Biochemist: What surface of the target does this nanobody cover?

Structural biologist: A mostly helical face of an antitoxin Xre-like helix-turn-helix domain-containing protein from Gammaproteobacteria. Every structure and binding outcome here comes from computation, not measurement.

Biochemist: The target sequence is: MINGQRLSGEQCSVGLKVALRIIDAWRATPAQACSILRISLSTYRRAARGLECGQRLDLDQQQRIGLVIGIHGFLRAVFSNQDNVKGFPGFKNANPFFEGRTPLEIMAQGDLISLYETYRRIEQIHCGEIIAA

The starting nanobody is: EVQLVESGGGLVQPGGSLRLSCAASGFTFSKYLMYWVRQAPGKGLEWVSEIDDKGTDTKYADSVEGRFTISRDNAKNTLYLQMNSLRPEDTAVYYCAKLEMVNMPNAGFRLSRGQGTLVTVSS

Predicted starting complex, target first:
Amino acid sequence: MINGQRLSGEQCSVGLKVALRIIDAWRATPAQACSILRISLSTYRRAARGLECGQRLDLDQQQRIGLVIGIHGFLRAVFSNQDNVKGFPGFKNANPFFEGRTPLEIMAQGDLISLYETYRRIEQIHCGEIIAA
Amino acid sequence: EVQLVESGGGLVQPGGSLRLSCAASGFTFSKYLMYWVRQAPGKGLEWVSEIDDKGTDTKYADSVEGRFTISRDNAKNTLYLQMNSLRPEDTAVYYCAKLEMVNMPNAGFRLSRGQGTLVTVSS
């Protein structure tokens, strides 16, 4: 069981692995993945190889992992085609927030606000789909 | 209210096989990615395997690839791990797991797992 205030280093290690697998499916570069989650390249390599990191992630990093998991969840709810789920973050997007850039480029800017706002825009697509139905 | 109950562990000789099961309830099983993680004595949790909601996309840790097979039966709300060619280093408590985002203001994630099932590989 996870305490909602703090996660154990072990739980963070599993969460990090999952988030990186999601980001890799978006075809992010290692540099982009590190920027999205605010982790070092050394941490990225350990997690990608399945090694336990041993360190507890700080609250900001835990929030970034949660947002990645949430984005993936909404994408899977919106798109029935797995190619679209995996591909959407790499497509240029005309929505005023993205201004013709890809969601992946925005998420990889490295600040939490850009990641959160991307999550919100994808959430809005999901909510609009529910309402339209 | 999420409940995950692992079973199928036991004592097996090196080279042997075991099939683990995980009964799930309290959530819509067919909508979630599911995971197997394990914890060897005195060590931390290790991610072992992952399966998508439809059961068609699977991934494995390097240490088990080619030997373990994850599967699911969404009609029975059950997750499986077939473990072949077992080695002493596979000795661990095995857990099935579910991850989900925890909403703002606490934006983070939650790992849900059961009590686990012990697999001991010893000659």

Both are numbered sequentially, without an antibody scheme. With the start as our working design, what comes of threonine in place of Met101 and tryptophan in place of Phe109, both in CDR3?

Structural biologist: That variant is expected to be a much weaker binder. Met101 lies against the target's Gly66, Leu67, Gly70 and Tyr119, while Phe109 nestles among target Leu7, Gln11, Gly15, Gln62, Ile65 and Ile69. The variant has no reliable modelled placement, and this step cannot separate the two changes.

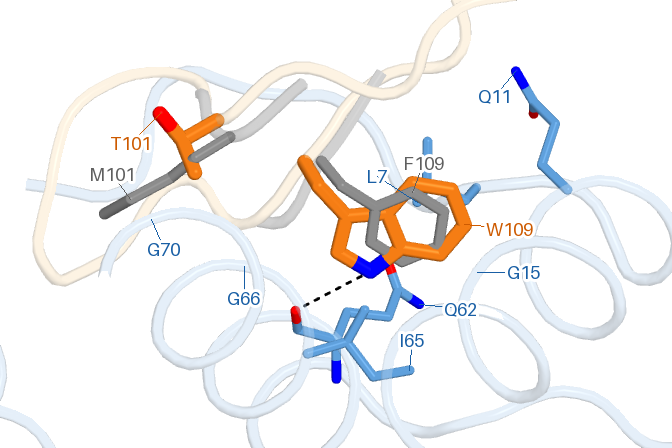
Threonine in place of Met101 and tryptophan in place of Phe109 near target Gly15, Ile65 and Gly66, with old side chains gray, new ones orange and target residues blue. The close-ups each come from a single predicted structure, whose polar contacts are dashed; the text goes by what most predictions agree on, which may be fewer bonds.

Biochemist: What about histidine in place of Met101?

Structural biologist: A weaker binder is expected. The target's helical glycines leave a shallow surface that flexible, nonpolar methionine can cover. A polar ring may suit it less, though histidine's contacts are uncertain.

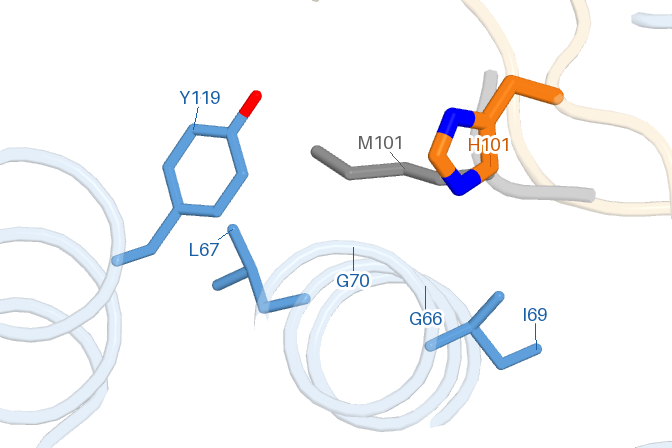
Histidine in place of Met101, overlaid near target Gly66, Gly70 and Tyr119.

Biochemist: And tryptophan in place of Asp57 in CDR2, with isoleucine in place of Leu99 in CDR3?

Structural biologist: Together they are expected to make a far weaker binder. Asp57 forms a salt bridge with target Lys86, and Leu99 rests on target Val18. Tryptophan cannot keep that charge pair, and isoleucine branches closer to the backbone. Either could matter, and no dependable structure settles it.

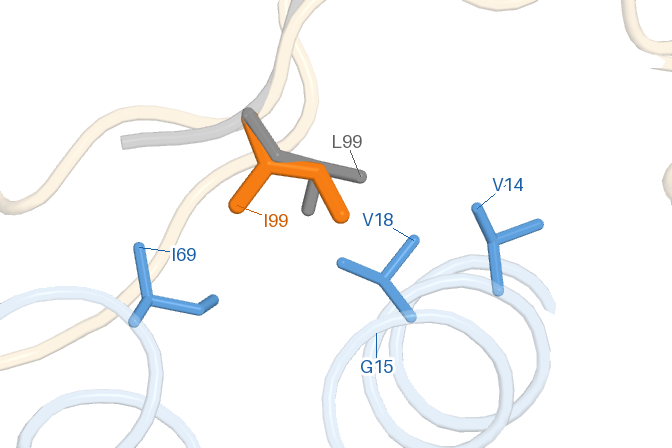
Isoleucine in place of Leu99, overlaid near target Val18 and Ile69.

Biochemist: How does valine in place of Met101 fare?

Structural biologist: It is expected to be a weaker binder. Valine is nonpolar but perhaps too short to span the target patch from Gly66 to Tyr119. Its placement is unresolved.

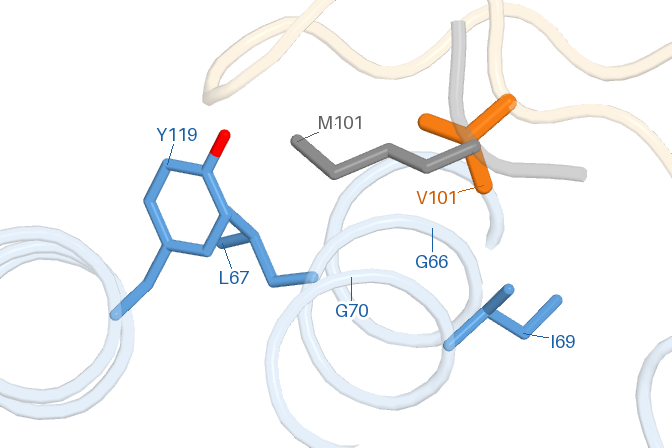
Valine in place of Met101, overlaid near target Gly66, Leu67 and Tyr119.

Biochemist: Suppose valine in place of Met101 comes with tyrosine in place of Gly108, also in CDR3?

Structural biologist: Then we expect a much weaker binder. Gly108 only grazes target Gln62, Gln63 and Gly66. The drop exceeds that for valine alone, suggesting that a bulky ring fits poorly here, although the new contacts are unclear.

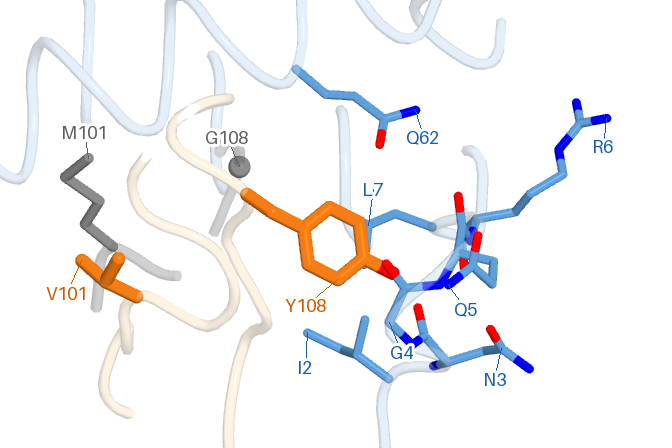
Valine in place of Met101 and tyrosine in place of Gly108, overlaid near target Gln5, Leu7 and Gln62.

Biochemist: And just serine in place of Gly108?

Structural biologist: That is expected to give a weaker binder, with no trustworthy pose. The loop may need glycine's small size or backbone freedom beside target Gln62.

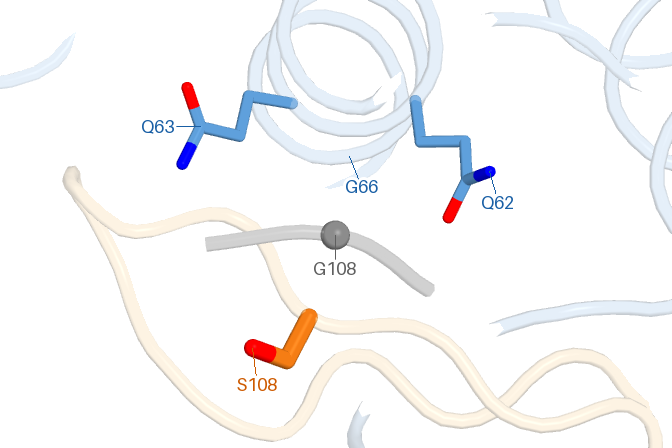
Serine in place of Gly108, overlaid near target Gln62, Gln63 and Gly66.

Biochemist: What of leucine in place of Met101 with glycine in place of Asn106, in the same loop?

Structural biologist: The expectation is a weaker binder. Asn106 merely brushes target Gly4 and Gln5, whereas Met101 packs closely. Altered packing or a looser loop could contribute, but the variant cannot be placed reliably.

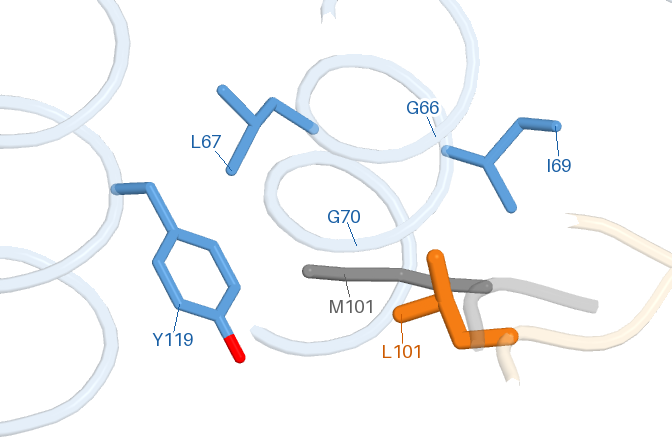
Leucine in place of Met101, overlaid near target Leu67, Gly70 and Tyr119.

Biochemist: What does valine in place of Phe109 do?

Structural biologist: It is expected to make a far weaker binder. Phenylalanine fills the space between target Gly15, Ile65 and Ile69. Valine probably leaves much of it empty, though its own contacts are unknown.

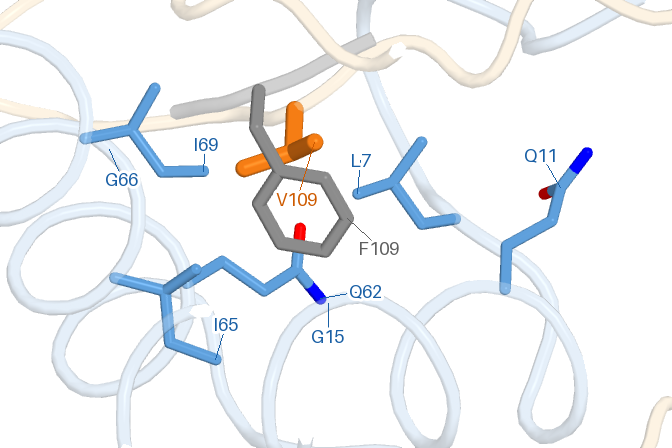
Valine in place of Phe109, overlaid near target Gly15, Ile65 and Ile69.

Biochemist: And leucine in place of Met101 by itself?

Structural biologist: Again a weaker binder is expected, even with Asn106 intact. The pose is uncertain, but leucine is similar in size, so I infer that methionine's unbranched shape matters against the target's glycines.

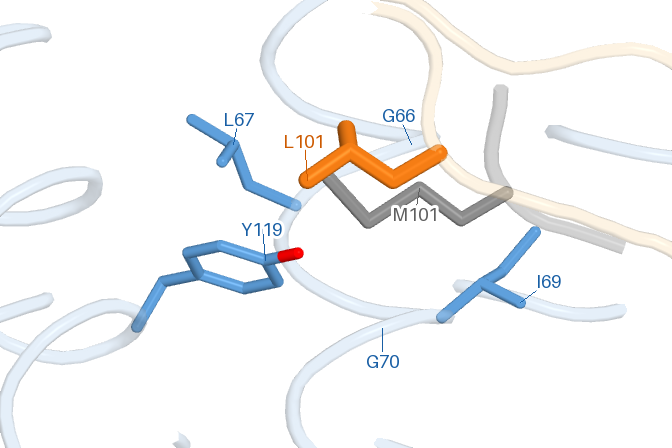
Leucine in place of Met101, near target Gly66 and Gly70.

Biochemist: How about phenylalanine in place of Leu99 and methionine in place of Phe109?

Structural biologist: This step is expected to yield a much weaker binder. It adds bulk where Leu99 meets target Val18 and removes the ring beside target Ile65. No clear pose emerges, and neither change can be singled out.

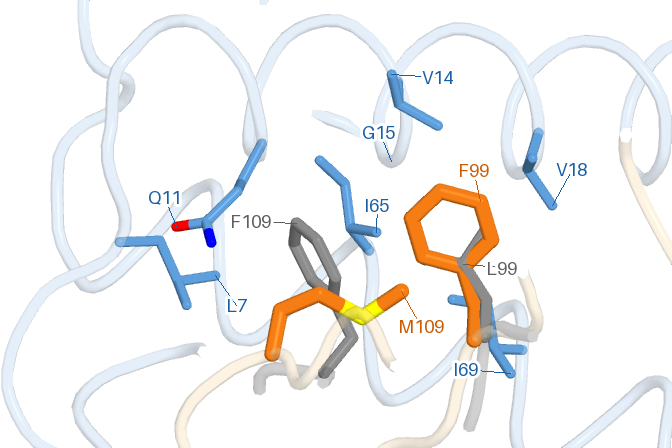
Phenylalanine in place of Leu99 and methionine in place of Phe109, overlaid near target Val18, Ile65 and Ile69.

Biochemist: In CDR2, what about aspartate in place of Lys59?

Structural biologist: That is expected to be a much stronger binder. Lysine lay against target Arg21, putting two positive charges together. Aspartate keeps the packing and adds a salt bridge, plausibly turning repulsion into attraction. This becomes the working design.

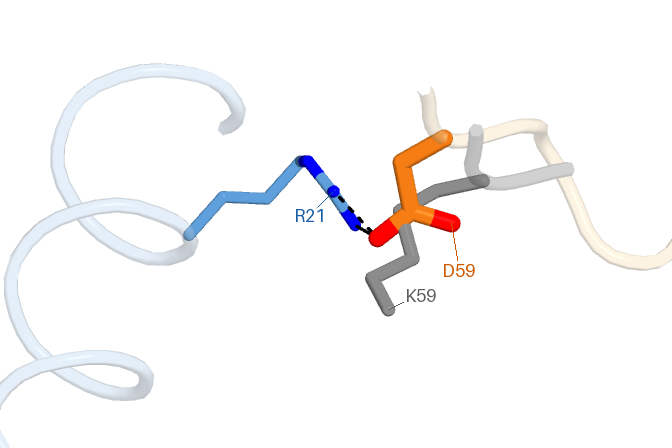
Aspartate in place of Lys59, beside target Arg21.

Biochemist: On that background, how does valine in place of Met101 do?

Structural biologist: It is still expected to be a weaker binder. Valine touches target Ile69 instead of Gly66, Leu67, Gly70 and Tyr119, which fits its shorter reach. The binder's Ala107 gains contact with target Leu67, but its Leu99 loses target Ile69. Methionine stays.

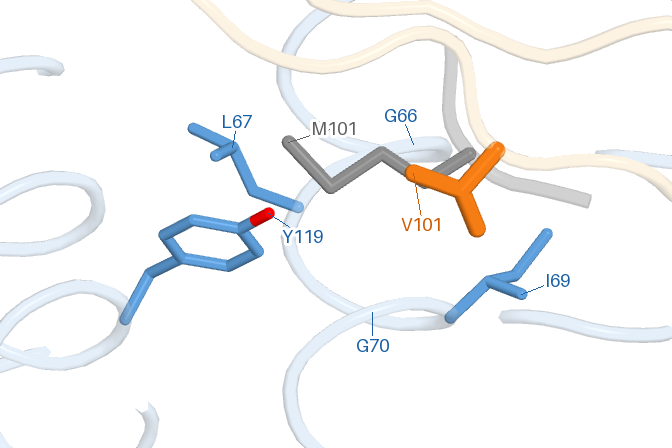
Valine in place of Met101, near target Leu67, Ile69 and Tyr119.

Biochemist: And serine in place of Asp53, in CDR2?

Structural biologist: We expect a far weaker binder. Asp53 makes a salt bridge with target Arg76, while neutral serine holds no lasting contact. That charge pair appears important.

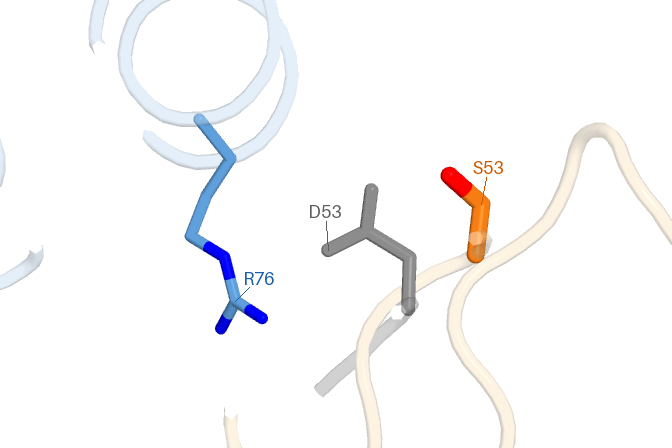
Serine in place of Asp53, beside target Arg76.

Biochemist: What happens with lysine in place of Asp59 and threonine in place of Gly108?

Structural biologist: A much weaker binder is expected. Restoring lysine gives up the bridge to target Arg21, which alone could explain a large loss. Threonine may also crowd the loop near target Gln62, but the pose is unreliable and its share unclear.

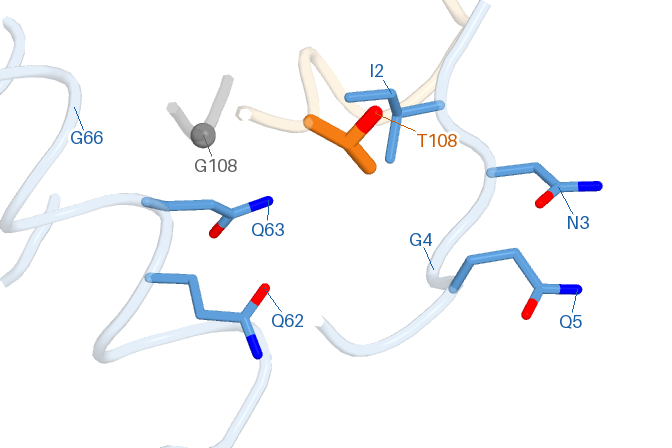
Threonine in place of Gly108, overlaid near target Gln62, Gln63 and Gly66.

Biochemist: In CDR1, what about tyrosine in place of Leu33?

Structural biologist: The result is expected to be a stronger binder. Leucine touched target Arg76; tyrosine keeps that contact and also reaches target His72. Its broad ring probably suits those flat side chains. Tyr33 joins Asp59 in the working design.

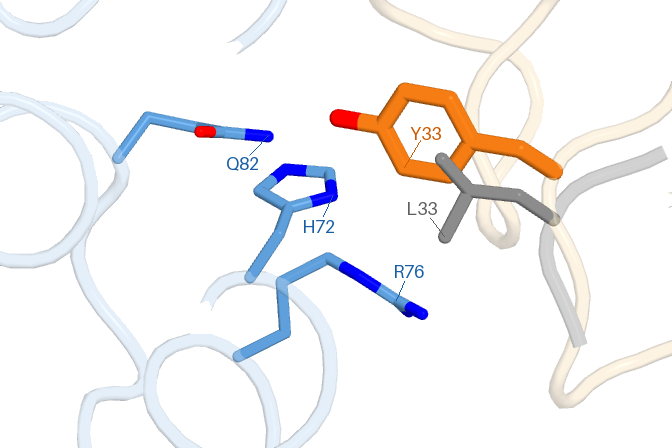
Tyrosine in place of Leu33, near target His72 and Arg76.

Biochemist: And proline in place of Asn103 with leucine in place of Ala107, in CDR3?

Structural biologist: The pair is expected to make a stronger binder, and both are kept. Ala107 skimmed target Gln5, Leu59, Gln62 and Gln63, whereas leucine settles against target Gln63 and Leu67. Asn103 grazed target Tyr119, and proline has no steady partner. The binder's framework Leu45 also loses target Val14. Leucine may bury more nonpolar surface and proline may stiffen the loop, but neither is tested alone.

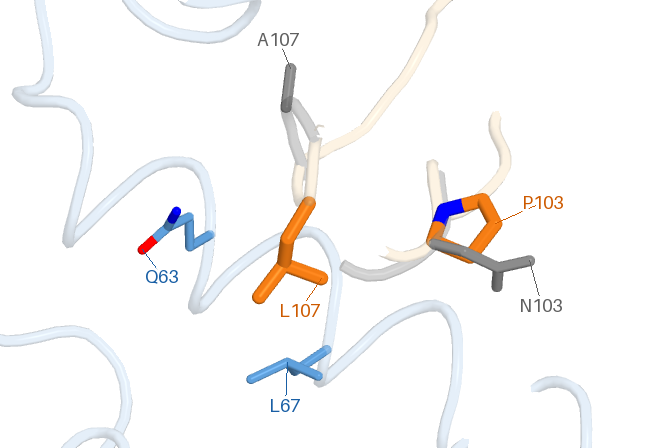
Leucine in place of Ala107 and proline in place of Asn103, with the old binder overlaid, near target Gln63 and Leu67.

Biochemist: What does methionine in place of Leu99 do?

Structural biologist: It is expected to bind about equally well. Both side chains lie against target Val18 and Ile69, apparently doing the same nonpolar job. The working design keeps leucine.

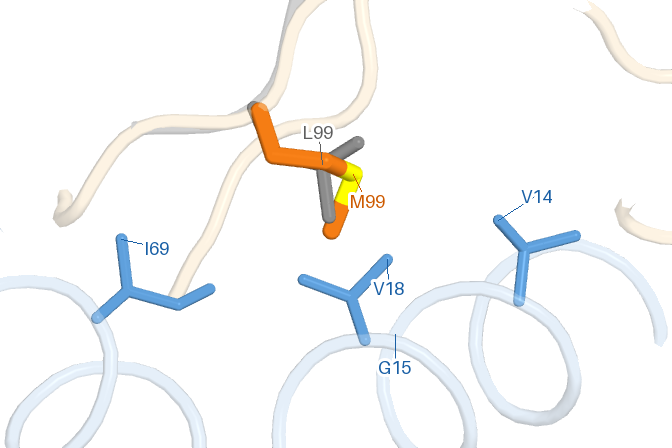
Methionine in place of Leu99, near target Val18 and Ile69.

Biochemist: Which design ranks highest overall?

Structural biologist: The one carrying Tyr33, Asp59, Pro103 and Leu107. It is expected to be a much stronger binder than the start, and its interface is confidently modelled. Its sequence is: EVQLVESGGGLVQPGGSLRLSCAASGFTFSKYYMYWVRQAPGKGLEWVSEIDDKGTDTDYADSVEGRFTISRDNAKNTLYLQMNSLRPEDTAVYYCAKLEMVPMPNLGFRLSRGQGTLVTVSS

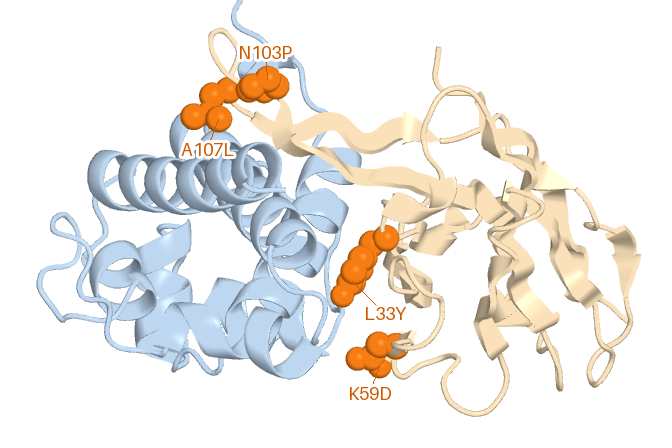
The whole final complex, with the target pale blue, the binder pale orange and side chains that differ from the start as orange spheres.

Biochemist: So what does this target want from a binder?

Structural biologist: The predictions favor close nonpolar packing from CDR3: an aromatic Phe109 beside target Ile65 and Ile69, an unbranched Met101 across target Gly66 and Gly70, and leucine or methionine at 99 against target Val18. Leu107 on target Leu67 is favored in company with Pro103.

They also favor acidic CDR2 residues facing the target's positive charges, with the binder's Glu50 and Asp59 at Arg21, Asp53 at Arg76 and Asp57 at Lys86. In CDR1, an aromatic Tyr33 covers target His72 and Arg76.

On the binder, they argue against lysine at 59, losing the charge at 53, shrinking Phe109, putting branched or ring side chains at 101, and giving Gly108 a side chain.